# Changing a minibinder against a DNA-binding protein

The target is a DNA-binding protein, or possibly one domain of it.

Target sequence: MSQAPTRELAQRVFASEFNDAGYTFKESDDERAPLYALLPTGARANRVFIVGTLTEKSDVGEDSEYWQGRIVDPTGTFFVYAGQYQPEAANFLREVEPPAYVAIVGKPRTYETDEGDVNVSVRPESITEVDVGTRDRWVVETAERTIERIEAFDEEANEYAAMAREEYDLPVENYQQNLLSALESVEGSEETGENEETAETTA

Starting binder: GLSAEEQIERLRRRFGYDLEYSDYYAEMLLLVKLQGYKPKEISKEELRELVKSFFGRDVPEEVIEEFYKEFQKQ

The two are predicted to dock like this:
């Protein structure tokens, strides 16, 4: 059959975990095989689905446009880069006015700093502006996905958890704490104000 | 207190209640676009499951039907 609709869905991941996912791998010898980032909670990610606040953007290119975006979620910061091979994403970054909530599906990319550290960034396939409701729902569902990965981490059959234990020295308890903080962050706006302004229930 | 799963369920209710039709439509369009689906690449059942995964709950069937119909025209 042509174009199969069962493509692997992008992994939902918080910035704190994404930024720790510096180990990449392929599952075949084919030069065109997908490249995966290994999530510390025990999954492979060819694509990620992220949402956050775009707080800054800049053209860091020399000969041609190369847009950098700084996107903040409750756990940390993603960096996104879009150049001539991502024309729709580059155009979005050129036109958008920070601050803005954005949703991105894209591929993780690693690079080494001059100090020898490995950093991770996103090459966007799609980027669009969203509202706070979408951001809040993304946080809740990303926490759910993270819990599921953590709950499966000790299972002997979980090959990506085994790989993560071998490649990283990163306790999954860190990501448990991160998801709880993220949930508190979106719930905390209600705690602070009691959400009396919204009054959708009773007061 | 509350387990993380219980907190998630509570927040799903809080953030997913009383969405208007246009909100559902806009978010479903966002979802299929971000996942890279073109018209004809997704069945109605696949759309229903994708949307349920995104919202953390069932979306009203009439909204699914109307979105699917309109998306197939693109």

All structures and binding effects described here are computed, not measured.

## 1. Y37F

The predicted effect of Y37F is neutral relative to the parent, meaning the best design so far, which here is the starting binder. Tyr37 lies in a binder loop and only grazes target Arg7 and Leu9. Phenylalanine keeps the ring and a faint contact with Arg7, so the hydroxyl appears to add little. The change is not kept.

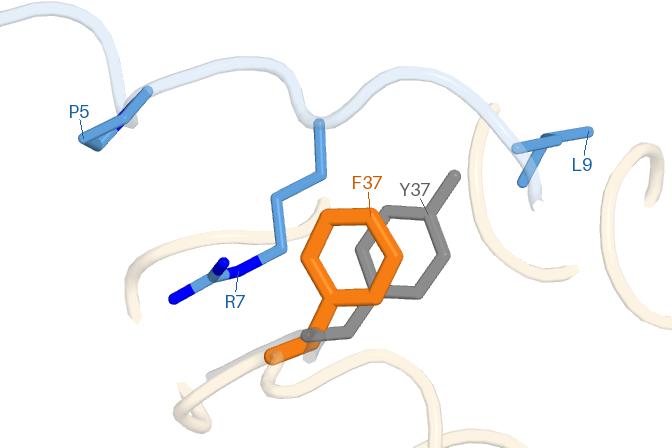
Y37F near target Pro5, Arg7 and Leu9, with the old side chain in gray, the new one in orange and target residues in blue. The close-ups each come from a single predicted structure, whose polar contacts are dashed; the description keeps to bonds found in a majority of the models.

## 2. A4P/I8L/R10Y

The mutant A4P/I8L/R10Y is inferior by the score and is dropped. In the parent's first helix, Ala4 brushes target Ile147 and Leu180, Ile8 nestles against Val140, Ala143, Glu144 and Leu183, and Arg10 forms a salt bridge with Glu187. The mutant cannot be placed reliably on the target. Proline may disturb the helix, leucine branches differently from isoleucine, and tyrosine lacks arginine's charge, but their effects cannot be separated.

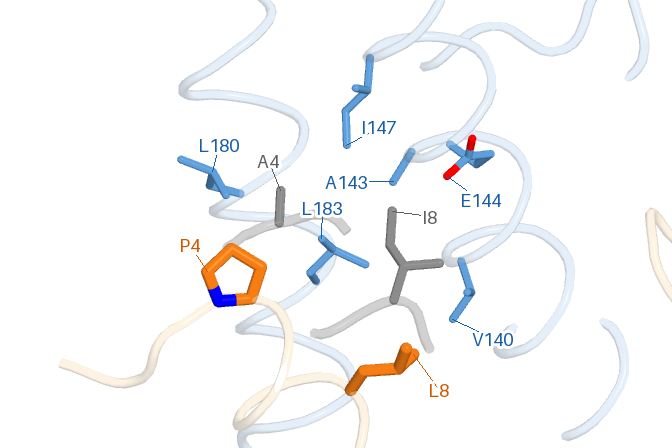
I8L and A4P laid onto the parent's pose, with target Val140, Ala143, Glu144, Ile147, Leu180 and Leu183.

## 3. I8R

I8R has a strongly negative predicted effect, so the parent stays. Binder Ile8 covers a largely nonpolar patch formed by target Val140, Ala143, Glu144 and Leu183. With arginine there, no dependable binding arrangement emerges. The patch probably suits a compact hydrocarbon better than a long side chain whose charge is costly to remove from water.

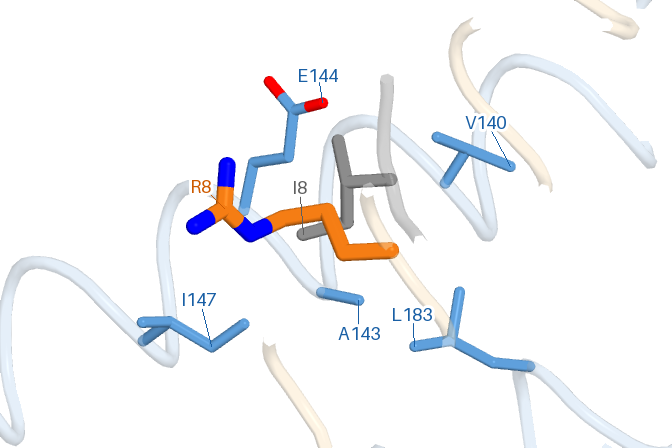
I8R beside target Val140, Ala143, Glu144, Ile147 and Leu183.

## 4. E46D

By the score, E46D is level with the parent and is not adopted. Glu46, in the binder's third helix, rests against target Pro5, whereas the shorter aspartate finds no lasting partner. Elsewhere, binder Arg14 meets target Glu187, binder Ser53 and Phe54 gain backbone hydrogen bonds to target Arg145 and Arg12, respectively, and binder Leu34 leaves target Ile104. These gains and losses may offset one another.

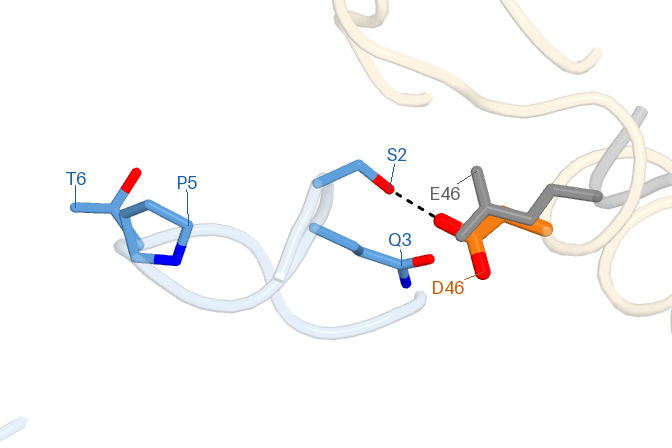
E46D with target Ser2, Gln3, Pro5 and Thr6.

## 5. L50V

L50V makes no appreciable difference to the score, and leucine stays. Leu50 in the binder's third helix leans on target Leu9, which the smaller valine scarcely reaches. Binder Leu31 picks up target Phe49, while binder Leu34 gains target Thr128 and loses Phe49, Ile104 and Val105. The interface seems able to settle around a smaller nonpolar residue here.

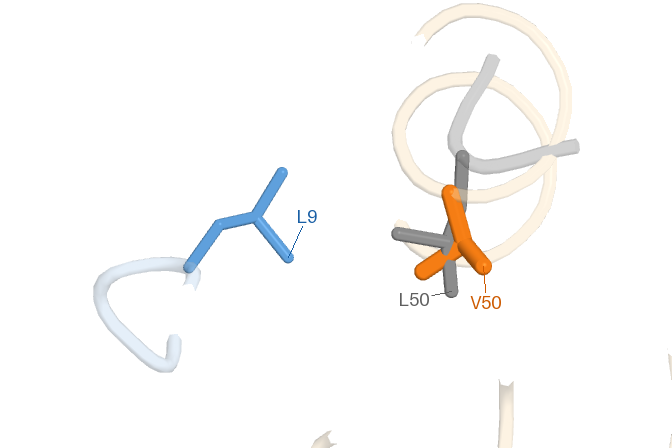
L50V next to target Leu9.

## 6. K33Q

For K33Q the predicted effect is neutral, leaving the parent as it is. Lys33, in the binder's second helix, makes only glancing contact with target Ser126, and glutamine does the same. Binder Phe54 gains a backbone hydrogen bond to target Arg12 without evident benefit. The charge at position 33 therefore looks dispensable.

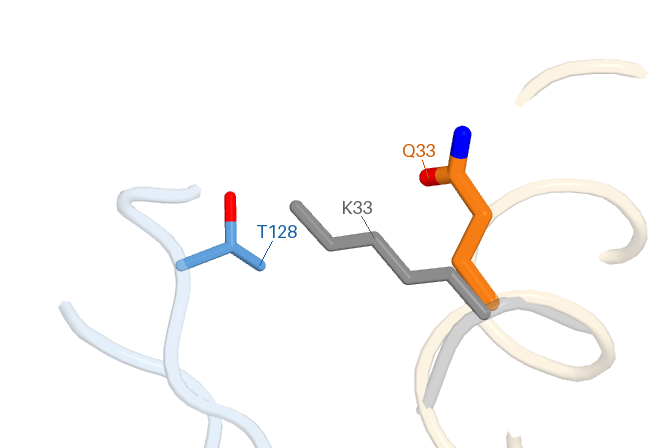
K33Q near target Thr128.

## 7. E5A/E27Y/L34H

Together, E5A/E27Y/L34H give a mutant that is far inferior by the score and is discarded. In the parent, Glu5 of the first helix sits near the like charge of target Glu151. Binder Glu27, in the second helix, is similarly close to target Asp131, but hydrogen bonds to Thr134 and pairs with Arg137. Binder Leu34 lies across target strand residues Phe49, Ala103, Ile104, Val105 and Ser126, with a backbone hydrogen bond to Arg47.

The mutant's position on the target is uncertain. Losing the salt bridge or putting polar histidine on a mostly nonpolar surface could outweigh any relief of repulsion, though no single change can be blamed.

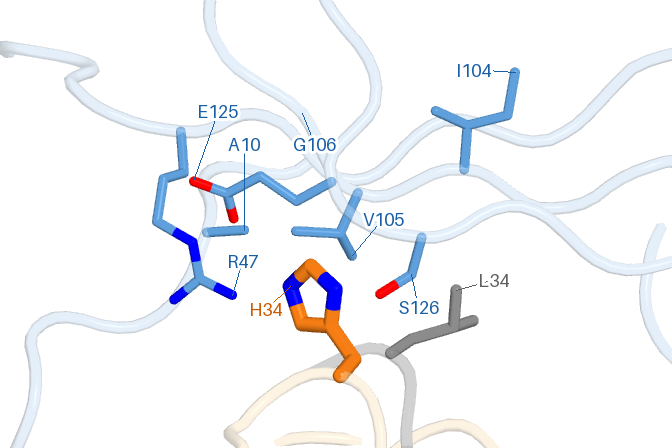
L34H overlaid on the parent's pose, with target Ala10, Arg47, Ile104, Val105, Gly106, Glu125 and Ser126.

## 8. F15A

The predicted effect of F15A is negative, and phenylalanine is retained. Phe15 in the binder's first helix presses against target Asp136, Val140 and Val186 and makes a backbone hydrogen bond to Arg137. The alanine mutant yields no trustworthy pose. A methyl group presumably cannot fill the space that the ring occupies between these helical target residues.

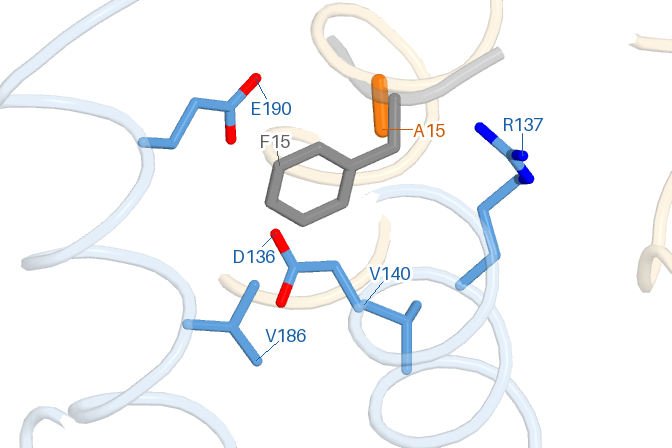
F15A among target Asp136, Arg137, Val140, Val186 and Glu190.

## 9. Q7R/L19G/E70I

Q7R/L19G/E70I is superior by the score and becomes the parent. In the binder's first helix, Gln7 touches target Leu183 and hydrogen bonds to Glu187, whereas arginine forms salt bridges with both Glu184 and Glu187. Glycine at loop position 19 gives up leucine's contact with target Arg137. Position 70, in the fourth helix, has no stable contact before or after.

Binder Glu5, Leu11 and Tyr24 gain packing against target Ile147, Val186 and Arg137, respectively, while binder Arg10 loses its bridge to Glu187 and binder Leu34 leaves Ile104. A positive charge facing two glutamates is a plausible source of the gain, but it is not tested alone.

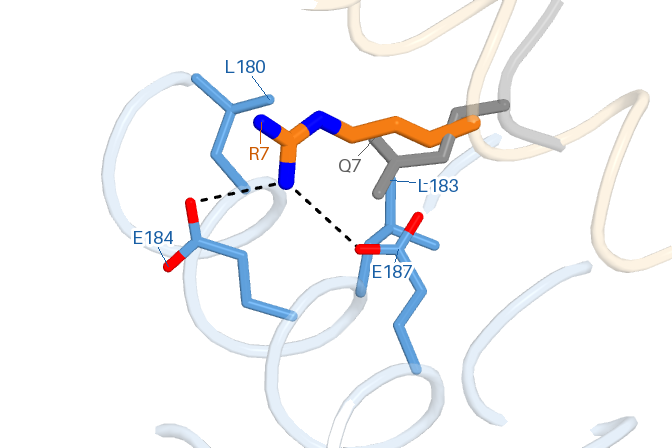
Q7R with target Leu180, Leu183, Glu184 and Glu187.

## 10. E27L

Against the new parent, E27L has a large negative predicted effect and is rejected. Binder Glu27 forms a salt bridge from the second helix to target Arg137. Leucine offers neither a charge nor side-chain hydrogen bonds, and the mutant has no well-defined placement. This suggests that the charge pair helps to position the helix.

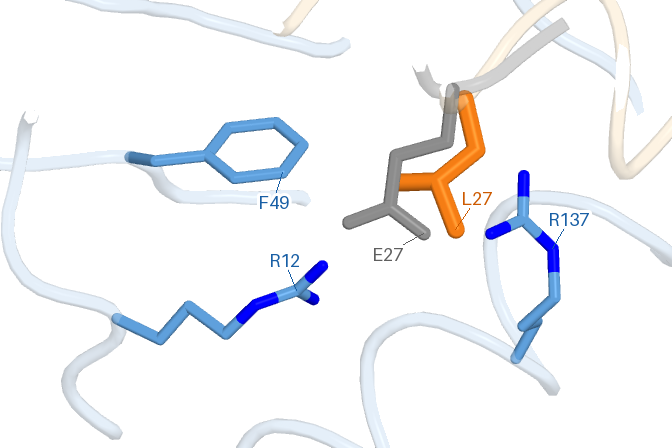
E27L superimposed on the parent's pose, with target Arg12, Phe49 and Arg137.

## 11. E27M

E27M is far inferior by the score, so glutamate remains. Methionine is longer and more flexible than leucine, yet it cannot replace the salt bridge to target Arg137 either, and the pose is again unreliable. Two nonpolar replacements with the same result point to a need for the carboxylate.

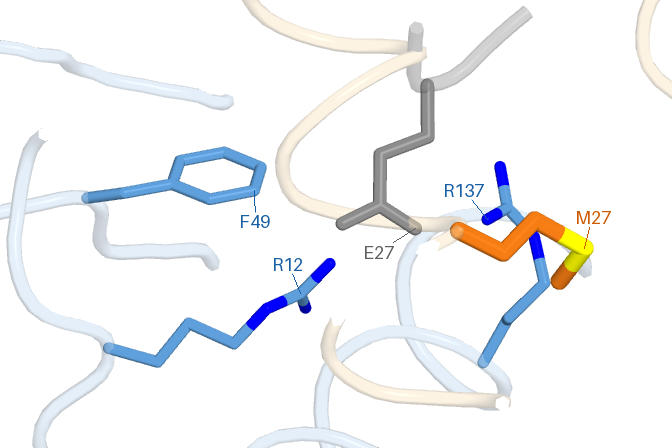
E27M laid onto the parent's pose, with target Arg12, Phe49 and Arg137.

## 12. A4M

With A4M, the predicted effect is strongly positive, and this mutant becomes the parent. Ala4, early in the binder's first helix, packs only against target Ile147. Methionine keeps that contact and extends to Leu179 and Leu180, so its flexible nonpolar chain probably covers a hydrophobic patch that alanine leaves open.

Farther away, binder Leu31 gains target Leu9, and binder Gln35 meets target Arg47 and hydrogen bonds to the backbone of Glu8. Binder Glu5 loses both its contact with target Ile147 and its unfavorable closeness to Glu151, while binder Ile8 loses target Ala143.

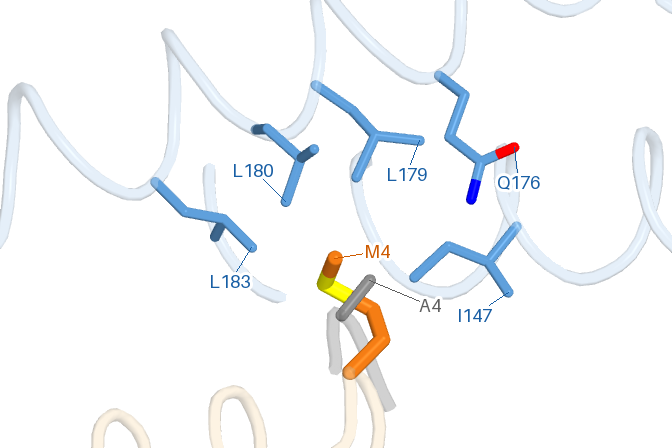
A4M among target Ile147, Gln176, Leu179, Leu180 and Leu183.

## 13. D23N/Q35K/E46D

By the score, D23N/Q35K/E46D is far inferior and is set aside. The parent's Gln35, in the second helix, hydrogen bonds to the backbone of target Glu8 and Ala10 and fits against Leu9, Arg47 and Val105. Lysine holds none of these contacts. Aspartate at 46 loses glutamate's salt bridge to target Arg7, and the backbone hydrogen bond at binder position 23 moves from target Arg137 to Arg12.

The whole binder shifts, pulling its Leu11 off target Leu183 and its Tyr17 off Arg137 and Glu141. Lysine may be poorly suited to a site beside target Arg47, but it is not tested alone, and the neutral result for E46D comes from an earlier parent.

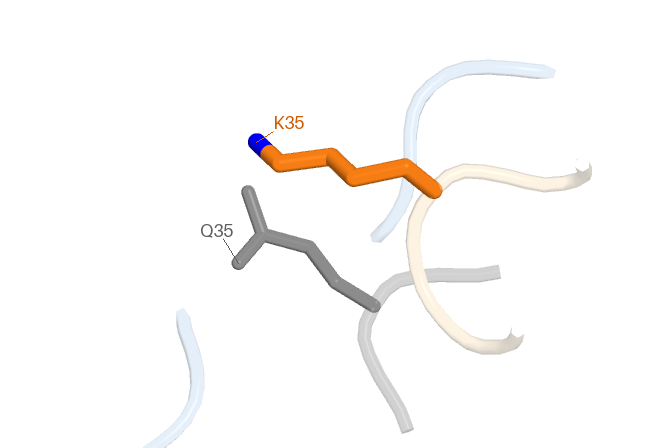
Q35K with the parent laid onto the new pose, where no target residue is near enough to be drawn.

## 14. L50R

L50R produces a strongly negative predicted effect and is not carried forward. In this parent, Leu50 lies against target Arg7 and Leu9, and the mutant cannot be positioned with confidence. Since valine is tolerated in the starting binder, the likely trouble is a long, positively charged side chain beside a target leucine and another arginine.

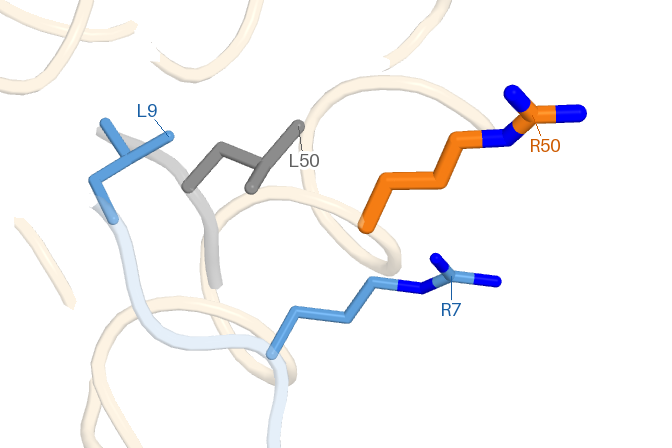
L50R overlaid on the parent's pose, with target Arg7 and Leu9.

## 15. R10S/R14H/E46Q

The combination R10S/R14H/E46Q is far inferior by the score, and the parent stands. Neither residue at binder position 10 holds a steady contact. Arg14, in the first helix, lies along target Glu187 and Glu190 and hydrogen bonds to the backbone of Glu187, whereas histidine reaches only Glu190. Glutamine at 46 trades the salt bridge with target Arg7 for a hydrogen bond to the backbone of target Ala4.

As the pose moves, binder Met4 loses target Leu179, binder Tyr24 loses target Glu141, and binder Arg12 approaches the like charge of target Arg145. Binder Phe15 and Glu27 gain polar contacts with target Arg137. Poorer charge matching may explain the result, though each change's share is unknown.

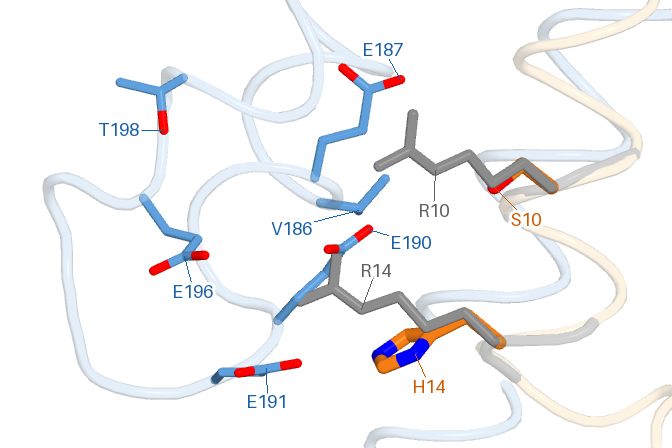
R14H and R10S with target Val186, Glu187, Glu190, Glu191, Glu196 and Thr198.

## 16. G1W

The predicted effect of G1W is strongly negative, so glycine stays. Gly1, at the binder's amino terminus, only skims target Glu200, and tryptophan finds no lasting partner. The contacts do not explain so large an effect.

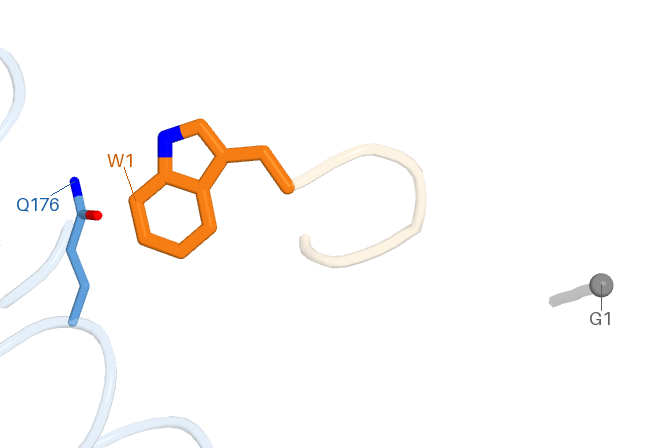
G1W near target Gln176, with the parent laid onto the new pose.

## 17. F54Y

F54Y proves far inferior by the score and is dropped. Phe54, in the binder's third helix, sits against target Leu9 and has a backbone hydrogen bond to Arg145. Tyrosine instead hydrogen bonds to target Arg137 and makes a backbone hydrogen bond to Arg12.

Binder Glu27 switches its salt bridge from target Arg12 to Arg137 and leaves Phe49, while binder Leu31 loses target Leu9. Binder Arg14 and Gly36 gain hydrogen bonds with target Val186 and Arg7. The added hydroxyl appears to favor polar contacts at the expense of more valuable nonpolar packing.

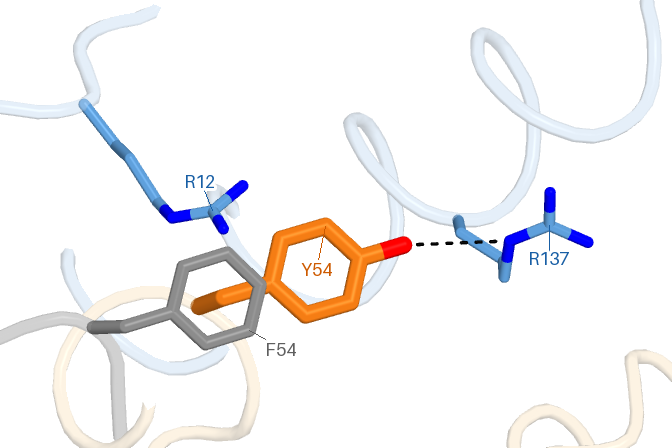
F54Y with target Arg12 and Arg137, the parent superimposed on the new pose.

## 18. G1P/R10G/Y37F

G1P/R10G/Y37F is comparable to the parent by the score and is not adopted. Proline at binder position 1 loses a marginal contact with target Glu200, and position 10 remains without a partner. Binder Tyr37 touches and hydrogen bonds to target Arg7 in this parent, while phenylalanine merely grazes Leu9. These contacts seem minor, unless the changes compensate for one another.

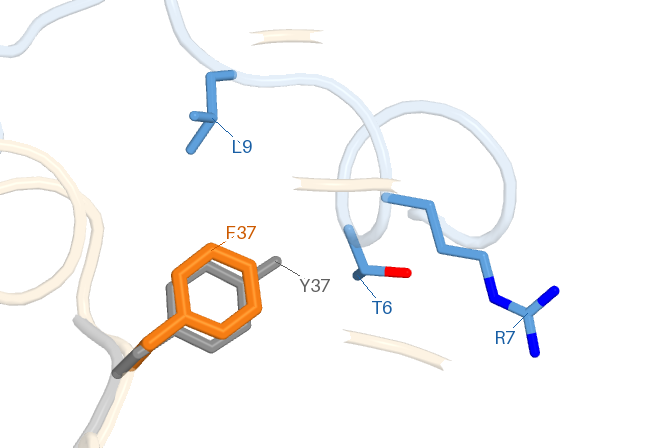
Y37F beside target Thr6, Arg7 and Leu9.

## What this target wants from a binder

The best design is mutant 12, which carries A4M/Q7R/L19G/E70I. It is far superior to the starting binder by the score, and its interface is predicted with confidence.

Final binder: GLSMEERIERLRRRFGYDGEYSDYYAEMLLLVKLQGYKPKEISKEELRELVKSFFGRDVPEEVIEEFYKIFQKQ

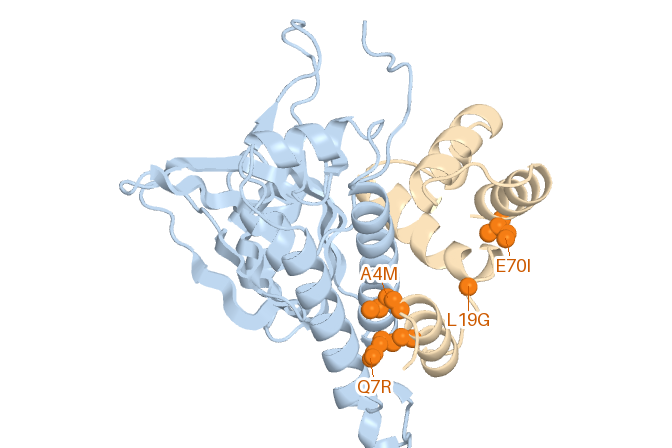
The final complex, with the target in pale blue, the binder in pale orange and side chains that differ from the start as orange spheres.

Against the target's helices, the predictions favor a nonpolar face on the binder's first helix. Met4, the one gain traced to a single change, reaches target Ile147, Leu179 and Leu180, and binder Ile8, Leu11 and the large ring of Phe15 continue that face. Alongside it, binder Arg7, Arg12 and Arg14 meet target glutamates, although none of these arginines is tested alone.

Against the target's strands and amino-terminal loop, the predictions favor glutamate at binder position 27, paired with a target arginine, a nonpolar residue at 50 and phenylalanine at 54. The modelled contacts also support leucines at 31 and 34, glutamine at 35 to bond with the target backbone, and glutamate at 46 opposite target Arg7. Binder positions 10, 33 and 37 appear more forgiving.

The predictions argue against arginine at 8 or 50, alanine at 15, nonpolar residues at 27, a hydroxyl on the ring at 54 and tryptophan at 1. They favor extending nonpolar contact where the target has room while preserving the charge pairs around it.